The target is the SpoVT-AbrB domain-containing protein from Acidilobus, or possibly one domain of it.

Target sequence: MSSGDEGKVDIGKMLSFIPPASTLYSKQSKIQEKRVKLIHDAAVEQGTLRISKKLATELGITDEAEIAVGGKIRLRLKAAIDESTDDDTSVWANPDEMREHGIADRSTVSVRSPK

Starting nanobody, numbered sequentially like the target: QVQLQESGGGLVQAGGSLRLSCAASGGTSSINGMAWFRQAPGKAREFAAGIRVFSGSTDYEDSVKGRFTISRDNAKNTMYLQMNSLKPEDTAVYYCAASRYITLNGISRENDYKYWGKGTQVTVSS

A model of the two together, with the target as the first chain:
């Protein structure tokens, strides 16, 4: 269950001085993953994952998403935002590309923002 | 495939208005975003205005905000750019662009658009 989430401290911008401040150093990169149903959809181009705006926002996905199957297969895909649906339990991908990687229609995958 | 046809360009005096149209045909149900880009003589093509098809949310390049309004008629699959208070600096070829996919921050990114019209000339004289 527990993923190896690791916060990292990075300073957005720094002064050299008296920030009110201890909260400056609590930056963490928290990787959110969600298990979703991957649906084959021929309208989705290779290299692309269609994902609802709701799900992308929940996972911090802006430009690219990573899908993982069984912990072994990982694909990095351009995240096409679908604003026509609020379905945050599915993603859509190209059938030919998914078959090349052994990812069956309607299978469960993990989706996250890549790091 | 998706085909885009611009119209409405022409010559106009500074301070005047034009309305550009971009009619989309062929596979248009898959389009998620549309935009106008423009290319002034001797310059790189740049984003002017964009619209997300389903939400209707819009974005504008800073120099056109308040003067240009992008809109879309979903029934006609036609996008419009109402250009008011035109300046000589607006002189450019205006291109309609469409995409089947746009990333969360990509409405203004030329590389997110795969389908392009041939462009329509807008010339603003002083």
């Amino acid at each position: 269950m527990s993923s190896g989430d690791e916060g990292k401290v990075d300073i957005g911008k720094m002064l050299s001085f008296i920030p009110p401040a201890s909260t400056l150093y609590s930056k963490q990169s928290k990787i959110q993953e969600k298990r979703v149903k991957l649906i084959h959809d021929a309208a989705v181009e290779q290299g692309t994952l269609r994902i609802s705006k709701k799900l992308a926002t929940e996972l911090g996905i802006t430009d690219e998403a990573e899908i993982a199957v069984g912990g072994k297969i990982r694909l990095r895909l351009k995240a096409a935002i679908d604003e026509s649906t609020d379905d945050d339990t599915s993603v859509w991908a190209n059938p030919d590309e998914m078959r090349e990687h052994g990812i069956a229609d309607r299978s469960t995958v993990s989706v996250r923002s890549p790091k | 495939q998706v085909q885009l046809q611009e119209s409405g360009g022409g010559l106009v005096q500074a301070g005047g208005s034009l309305r550009l149209s971009c009619a989309a045909s062929g596979g248009t149900s898959s389009i998620n975003g549309m935009a106008w880009f423009r290319q002034a003589p001797g310059k790189a093509r740049e984003f002017a205005a964009g619209i997300r098809v389903f939400s209707g949310s819009t974005d504008y390049e800073d120099s056109v905000k308040g003067r240009f309004t992008i809109s879309r008629d979903n029934a006609k699959n036609t996008m419009y750019l109402q250009m008011n208070s035109l300046k000589p600096e607006d002189t450019a070829v205006y291109y309609c662009a469409a995409s089947r996919y746009i990333t969360l921050n990509g409405i203004s990114r030329e590389n997110d658009y795969k389908y392009w019209g041939k462009g329509t000339q807008v010339t603003v004289s002083s």

Every structure and outcome here is a computed prediction, with no experiment to confirm it.

## Step 1: Three charged positions

Does Arg52Asp/Arg109Glu/Asp112Val make the nanobody a weaker binder?

Result: Yes, it is predicted to be much weaker. In the starting design, Arg52 in CDR2 forms a salt bridge with target Glu83, while Arg109 and Asp112 in CDR3 pair with target Asp63 and Lys78. The variant has no reliable bound structure. Putting acids opposite acids is a likely problem, though the swaps cannot be judged separately. The starting design remains the current lead.

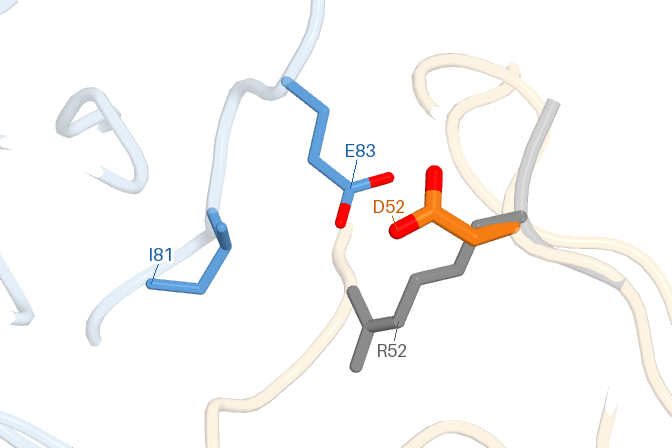
Arg52Asp, overlaid on the earlier pose, near target Ile81 and Glu83, with the old side chain gray, the new one orange and target residues blue. Here and below, any dashes link polar atoms that lie close in one sampled model; the text counts only contacts that most of the models share.

## Step 2: Conservative swaps in CDR3

What is the impact of Tyr101Phe/Ile102Leu/Asp112Glu on binding strength?

Result: Predicted binding strength increases. Tyr101 rests against target Glu45, Thr48 and Ala80. Phe101, the same ring without a hydroxyl, keeps these contacts, reaches target Val44 and hydrogen-bonds to target Lys78 through its backbone. Leu102 preserves the backbone pairing that Ile102 makes with target Ile81.

Glu112 gives up the salt bridge to target Lys78 and sits near the like-charged target Asp63. A better-seated ring may outweigh that cost, but no swap is tested alone. All three go into the current lead.

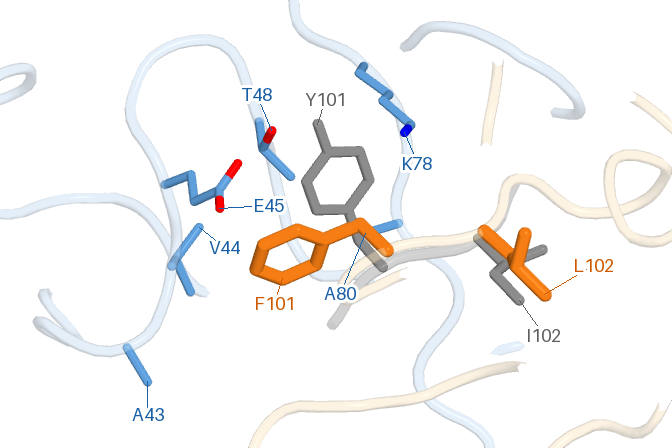
Tyr101Phe and Ile102Leu with target Val44, Glu45, Thr48, Lys78 and Ala80.

## Step 3: Position 55

Would the Ser55Arg variant bind less well than the current lead?

Result: Yes, it is expected to bind less well. Ser55 in CDR2 touches target Glu83 and hydrogen-bonds to it. Arginine looks like a natural partner for that acid, yet it bonds to the glutamate's backbone and forms no salt bridge. A short polar side chain may suit this close approach better, and Ser55 stays.

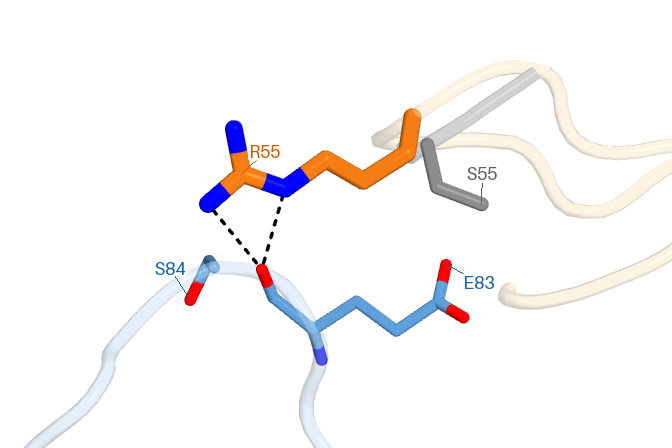
Ser55Arg beside target Glu83 and Ser84.

## Step 4: Positions 54, 100 and 102

Does Phe54Leu/Arg100Lys/Leu102Asp affect how the nanobody binds?

Result: It seems to, as predicted binding weakens sharply. In the current lead, Phe54 in CDR2 lies against target Glu83 and Ser84. In CDR3, Arg100 forms a salt bridge with target Glu45, and Leu102 pairs with the backbone of target Ile81.

The variant cannot be placed with confidence. Losing an aromatic face, shortening the basic side chain or adding a charge at the backbone pairing could each contribute. None is carried forward.

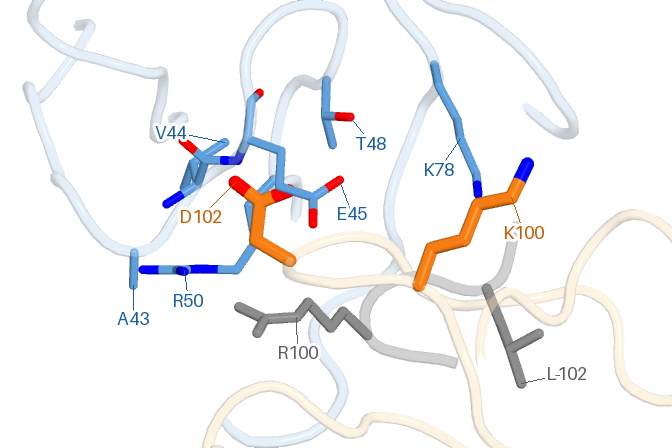
Leu102Asp and Arg100Lys, overlaid on the earlier pose, with target Glu45, Thr48, Arg50 and Lys78.

## Step 5: Positions 52, 55 and 100

Would Arg52Met/Ser55Leu/Arg100Gln disrupt binding?

Result: Yes, modelled binding is badly disrupted. In the current lead, CDR2's Arg52 only grazes target Ile81 and Glu83, Ser55 hydrogen-bonds to that glutamate, and CDR3's Arg100 pairs with target Glu45. The swaps remove two positive charges and a hydroxyl facing these acids, and no dependable pose emerges. Their combined loss is a plausible cause, and the current lead stands.

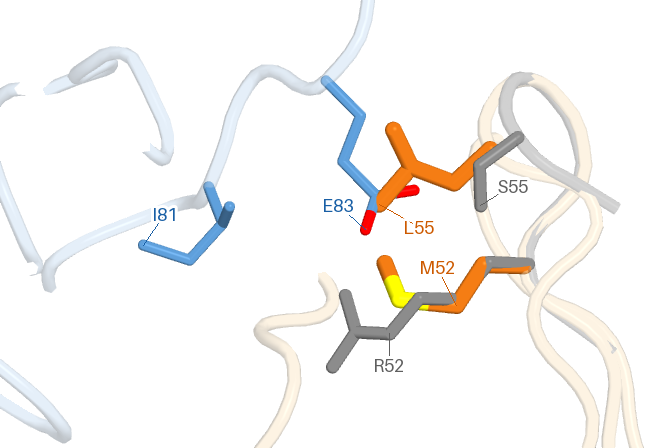
Ser55Leu and Arg52Met, overlaid on the earlier pose, near target Ile81 and Glu83.

## Step 6: Positions 101, 104 and 109

Does Phe101Leu/Leu104Val/Arg109Gly make this a weaker binder?

Result: Yes, far weaker in the prediction. Within CDR3, Phe101 covers the target patch around Val44 and Ala80, Leu104 nestles against target Lys53, Thr62 and Ile81, and Arg109 pairs with target Asp63. Each replacement is smaller, and the variant's position on the target is uncertain. Lost packing and lost charge may both matter. All three swaps are dropped.

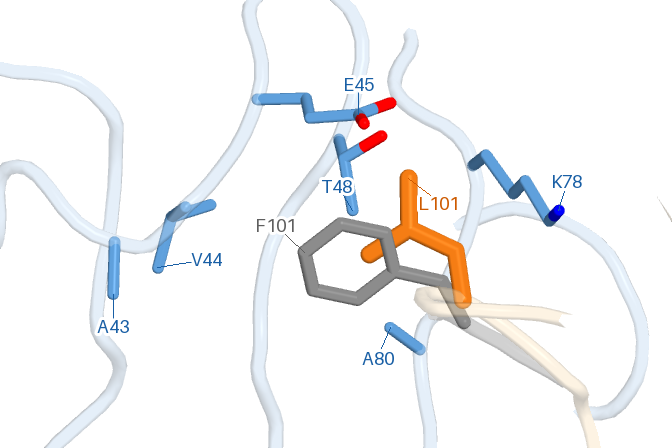
Phe101Leu, overlaid on the earlier pose, with target Val44, Glu45, Thr48 and Ala80.

## Step 7: Position 105

How does Asn105Thr change binding strength?

Result: Computed binding strength increases. Asn105 in CDR3 only brushes target Thr62, whereas Thr105 sits against it and hydrogen-bonds to target Asp63. Elsewhere in the nanobody, Thr103 gains a hydrogen bond to target Asp63, and Asn32 in CDR1 gains one to the backbone of target Ile81.

Threonine offers a methyl group and a hydroxyl on a short, branched side chain, which may help the whole loop settle. The swap joins the current lead.

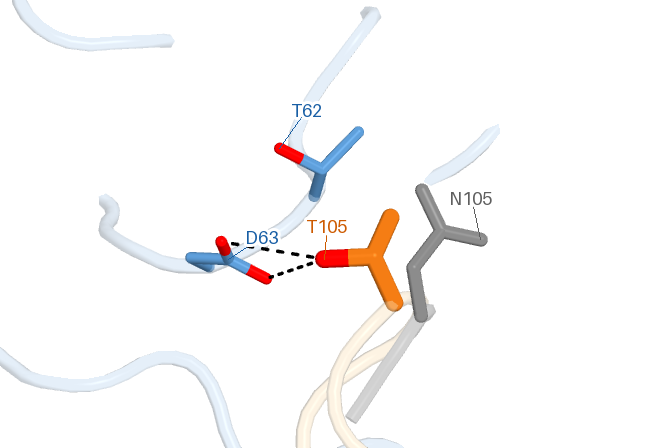
Asn105Thr beside target Thr62 and Asp63.

## Step 8: Threonine at 109

Would the Arg109Thr variant bind less well than the current lead?

Result: Yes, it is predicted to bind far less well. Arg109 in CDR3 forms a salt bridge with target Asp63, but the short, neutral threonine makes no lasting contact. The nanobody's Asn32 also loses its bond to the backbone of target Ile81. This suggests that the arginine's charge and reach help hold the wider interface together, and Arg109 is kept.

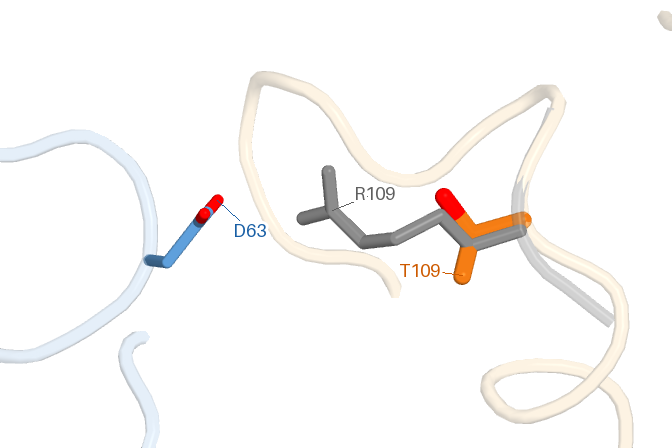
Arg109Thr with target Asp63.

## Step 9: Positions 103, 105 and 112

Does Thr103Gly/Thr105Tyr/Glu112Val affect binding?

Result: It appears to, with a steep drop in predicted binding. Both CDR3 threonines hydrogen-bond to target Asp63, with Thr103 also touching target Lys78 and Thr105 touching target Thr62. Glu112 now just skims target Lys78.

No trustworthy complex emerges for the variant. Glycine removes one side chain and tyrosine greatly enlarges another, which could dismantle the bonding around the target's aspartate, though valine may contribute too. The current lead is unchanged.

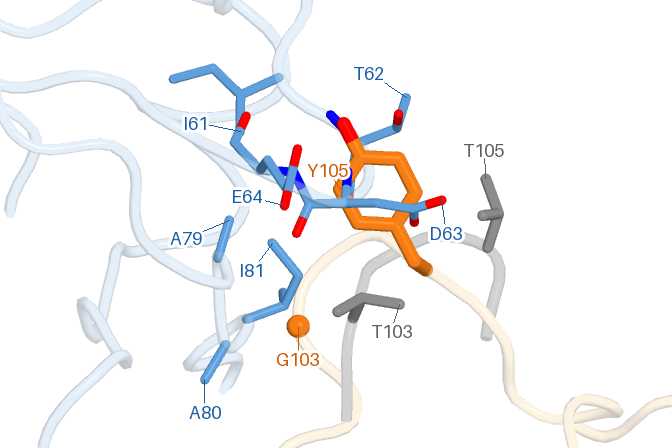
Thr103Gly and Thr105Tyr, overlaid on the earlier pose, with target Thr62, Asp63 and Ile81.

## Step 10: Glutamate at 101

Would Phe101Glu disrupt binding?

Result: Yes, severely, according to the prediction. Phe101 in CDR3 lies across target Val44, Glu45, Thr48 and Ala80, and its backbone bonds to target Lys78. With glutamate here, the nanobody adopts a different pose and the residue has no consistent partner. A negative charge probably fits poorly on a partly nonpolar patch that already holds an acid. Phe101 stays.

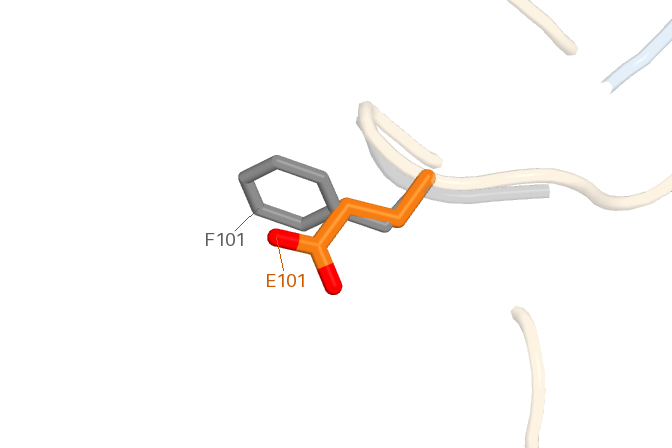
Phe101Glu, with the old binder overlaid on the new pose and no target residue near enough to draw.

## Step 11: Tyrosine at 103

Does Thr103Tyr make the nanobody a weaker binder?

Result: Yes, a much weaker one is predicted. Thr103 in CDR3 touches target Asp63 and Lys78 and hydrogen-bonds to the aspartate. Tyrosine also carries a hydroxyl, but at the far end of a large ring, and the variant finds no convincing pose. The site probably lacks room for that bulk, so the current lead keeps Thr103.

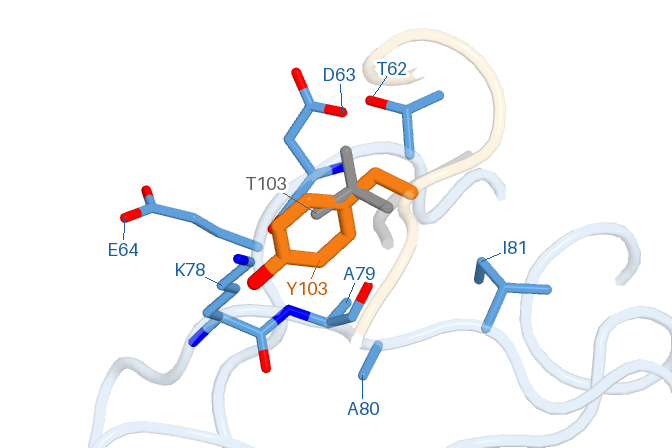
Thr103Tyr, overlaid on the earlier pose, among target Thr62, Asp63, Lys78 and Ile81.

## Step 12: Positions 54, 101 and 109

What does Phe54Leu/Phe101Ile/Arg109Glu do to binding strength?

Result: Predicted binding strength falls greatly. The swaps remove the CDR2 ring that meets target Glu83 and Ser84 and the CDR3 ring on the target's Val44 patch. They also reverse the charge that pairs with target Asp63.

The bound arrangement is left unresolved. Step 8 suggests that losing Arg109 could be enough, so this says little about either aliphatic replacement. None of the swaps is kept.

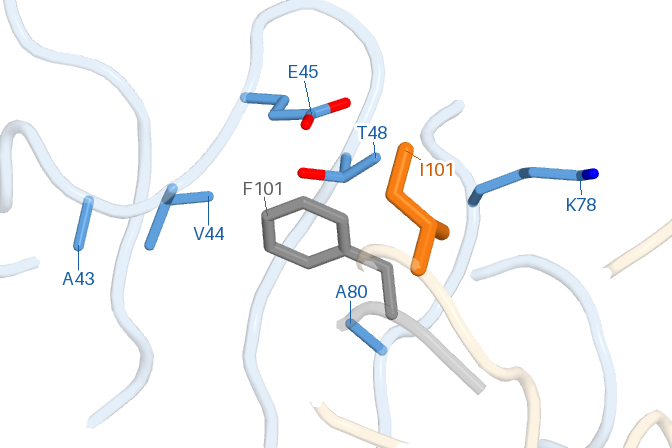
Phe101Ile with target Val44, Glu45, Thr48 and Ala80.

## Step 13: Positions 33, 105 and 114

Would the Gly33Ala/Thr105Asn/Lys114Asp variant bind less well than the current lead?

Result: Yes, it is expected to bind much less well. Gly33 in CDR1 has no persistent target contact. In CDR3, Thr105 engages target Thr62 and Asp63, and Lys114 forms a salt bridge with target Glu45.

The variant yields no reliable pose. Restoring Asn105 undoes step 7, but earlier designs dock with that residue. Repulsion between Asp114 and the target's glutamate, or crowding from Ala33, may therefore add to the damage. The current lead stands.

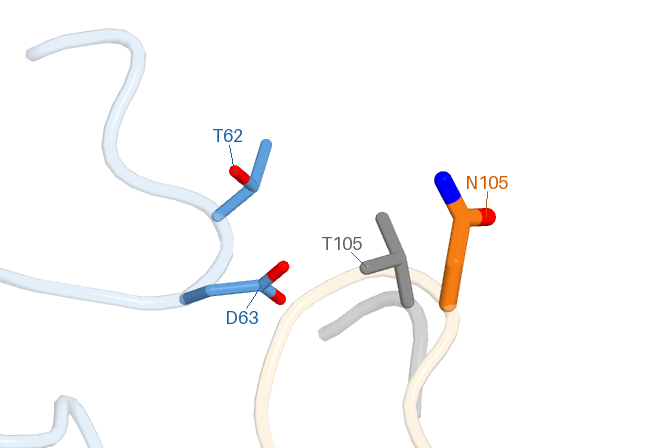
Thr105Asn, overlaid on the earlier pose, beside target Thr62 and Asp63.

## Step 14: Leucine at 109

Does Arg109Leu affect how the nanobody binds?

Result: It seems to, since modelled binding weakens. The CDR3 salt bridge to target Asp63 disappears, and leucine finds no stable contact in its place. The penalty is smaller than with threonine, for reasons the contacts do not fully explain. Both swaps point to the value of a positive charge here, and Arg109 remains.

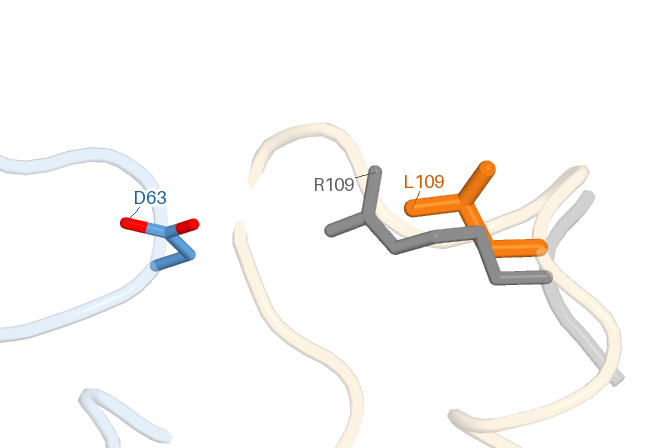
Arg109Leu with target Asp63.

## Step 15: Position 114

Would Lys114Arg disrupt binding?

Result: No, predicted binding looks about the same. Lys114 in CDR3 forms a salt bridge with target Glu45, and arginine forms one too. The position seems to accept either long, positive side chain. With no clear gain, the current lead keeps lysine.

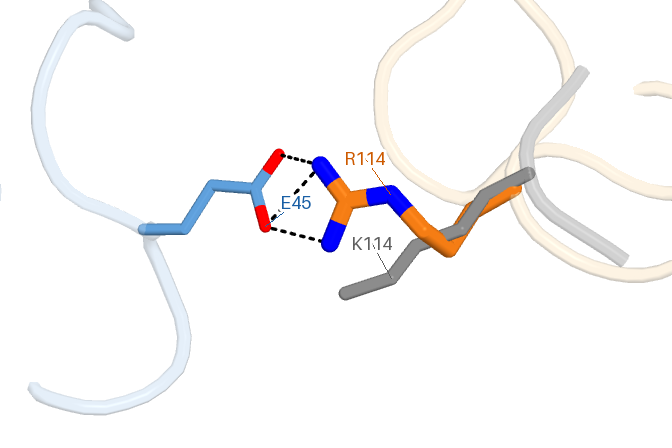
Lys114Arg with target Glu45.

## Step 16: Position 104

Does Leu104Arg make this a weaker binder?

Result: Yes, it is computed to be far weaker. Leu104 in CDR3 pairs its backbone with that of target Thr62, while its side chain leans on that threonine and target Ile81. The arginine variant has no well-defined pose. A long, charged group probably suits this nonpolar contact poorly, especially with target Lys53 nearby. Leu104 is retained.

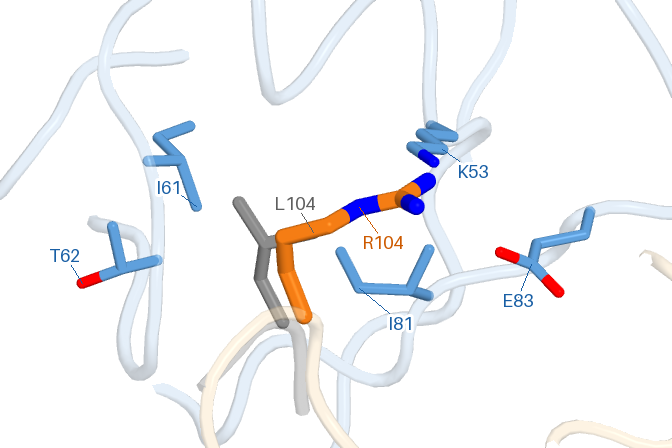
Leu104Arg, overlaid on the earlier pose, among target Lys53, Thr62 and Ile81.

## Step 17: Arginine at 103

What is the impact of Thr103Arg on binding strength?

Result: Predicted binding strength decreases sharply. In principle, arginine could turn this CDR3 residue's hydrogen bond with target Asp63 into a salt bridge, but the variant cannot be docked with confidence. As with tyrosine, size is the likely obstacle, and the neighboring target Lys78 may add repulsion. Thr103 stays.

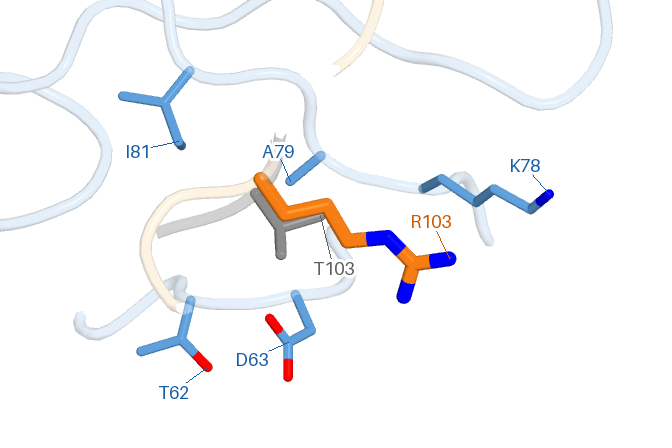
Thr103Arg with target Thr62, Asp63, Lys78 and Ile81.

## Step 18: Position 112

Would the Glu112Arg variant bind less well than the current lead?

Result: Yes, far less well in the prediction. Glu112 in CDR3 makes only glancing contact with target Lys78, and Arg112 makes equally light contact with target Asp63. The larger changes lie elsewhere. The nanobody's Phe101 now presses against target Lys78, but loses its backbone bond to that residue and its contact with target Val44. Its Ser55 loses a backbone bond to target Glu83.

Reversing a charge near the target's lysine may shift the nanobody enough to disturb distant contacts. The swap is not kept.

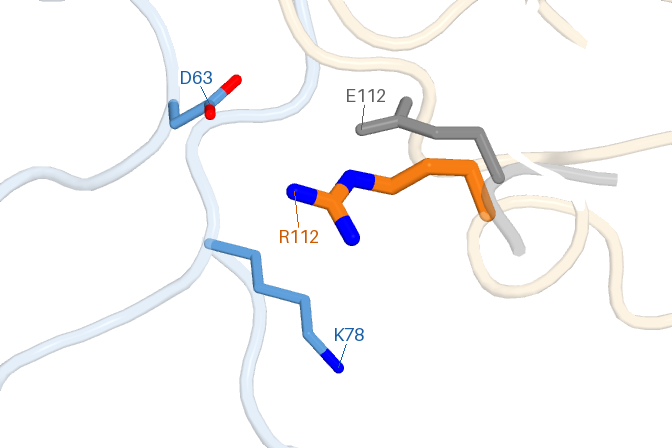
Glu112Arg with target Asp63 and Lys78.

## What this target wants

The best design overall is the one from step 7, carrying Tyr101Phe/Ile102Leu/Asn105Thr/Asp112Glu. It is predicted to bind far better than the starting nanobody, with moderate confidence in the modelled interface.

Final sequence: QVQLQESGGGLVQAGGSLRLSCAASGGTSSINGMAWFRQAPGKAREFAAGIRVFSGSTDYEDSVKGRFTISRDNAKNTMYLQMNSLKPEDTAVYYCAASRFLTLTGISRENEYKYWGKGTQVTVSS

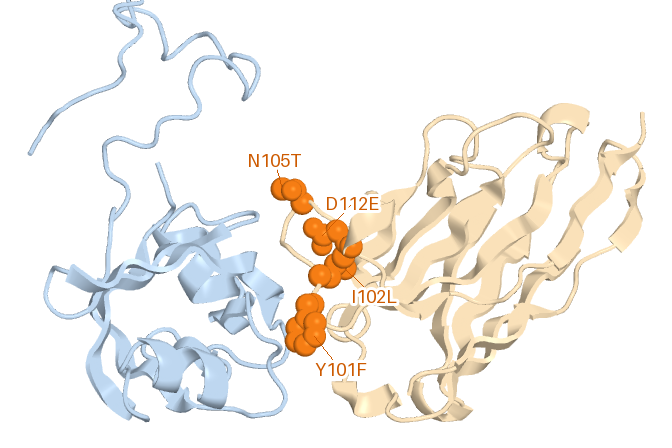
The whole final complex, with the target pale blue, the nanobody pale orange and side chains that differ from the start as orange spheres.

The predictions favor an interface carried mainly by CDR3. Its core is a phenylalanine at 101 over target Val44, Glu45, Thr48 and Ala80, followed by backbone pairing of Leu102 with target Ile81 and Leu104 with target Thr62. Position 104 suits a nonpolar side chain, while 103 and 105 suit compact threonines that hydrogen-bond to target Asp63.

Around that core, the predictions favor arginine at 109 opposite target Asp63, and lysine or arginine at 114 opposite target Glu45. In CDR2, serine is preferred to arginine at 55. Arg52 and Phe54 also meet target Glu83, and CDR1's Asn32 bonds to the backbone of target Ile81, though none of these three is tested alone.

The changes to avoid, on these predictions, are an acid at 101, bulk at 103, arginine at 104 or 112, and loss of the positive charge at 109. A nearby target acid is not reason enough to add an arginine: the side chain also needs room and a geometry that leaves the backbone bonds intact.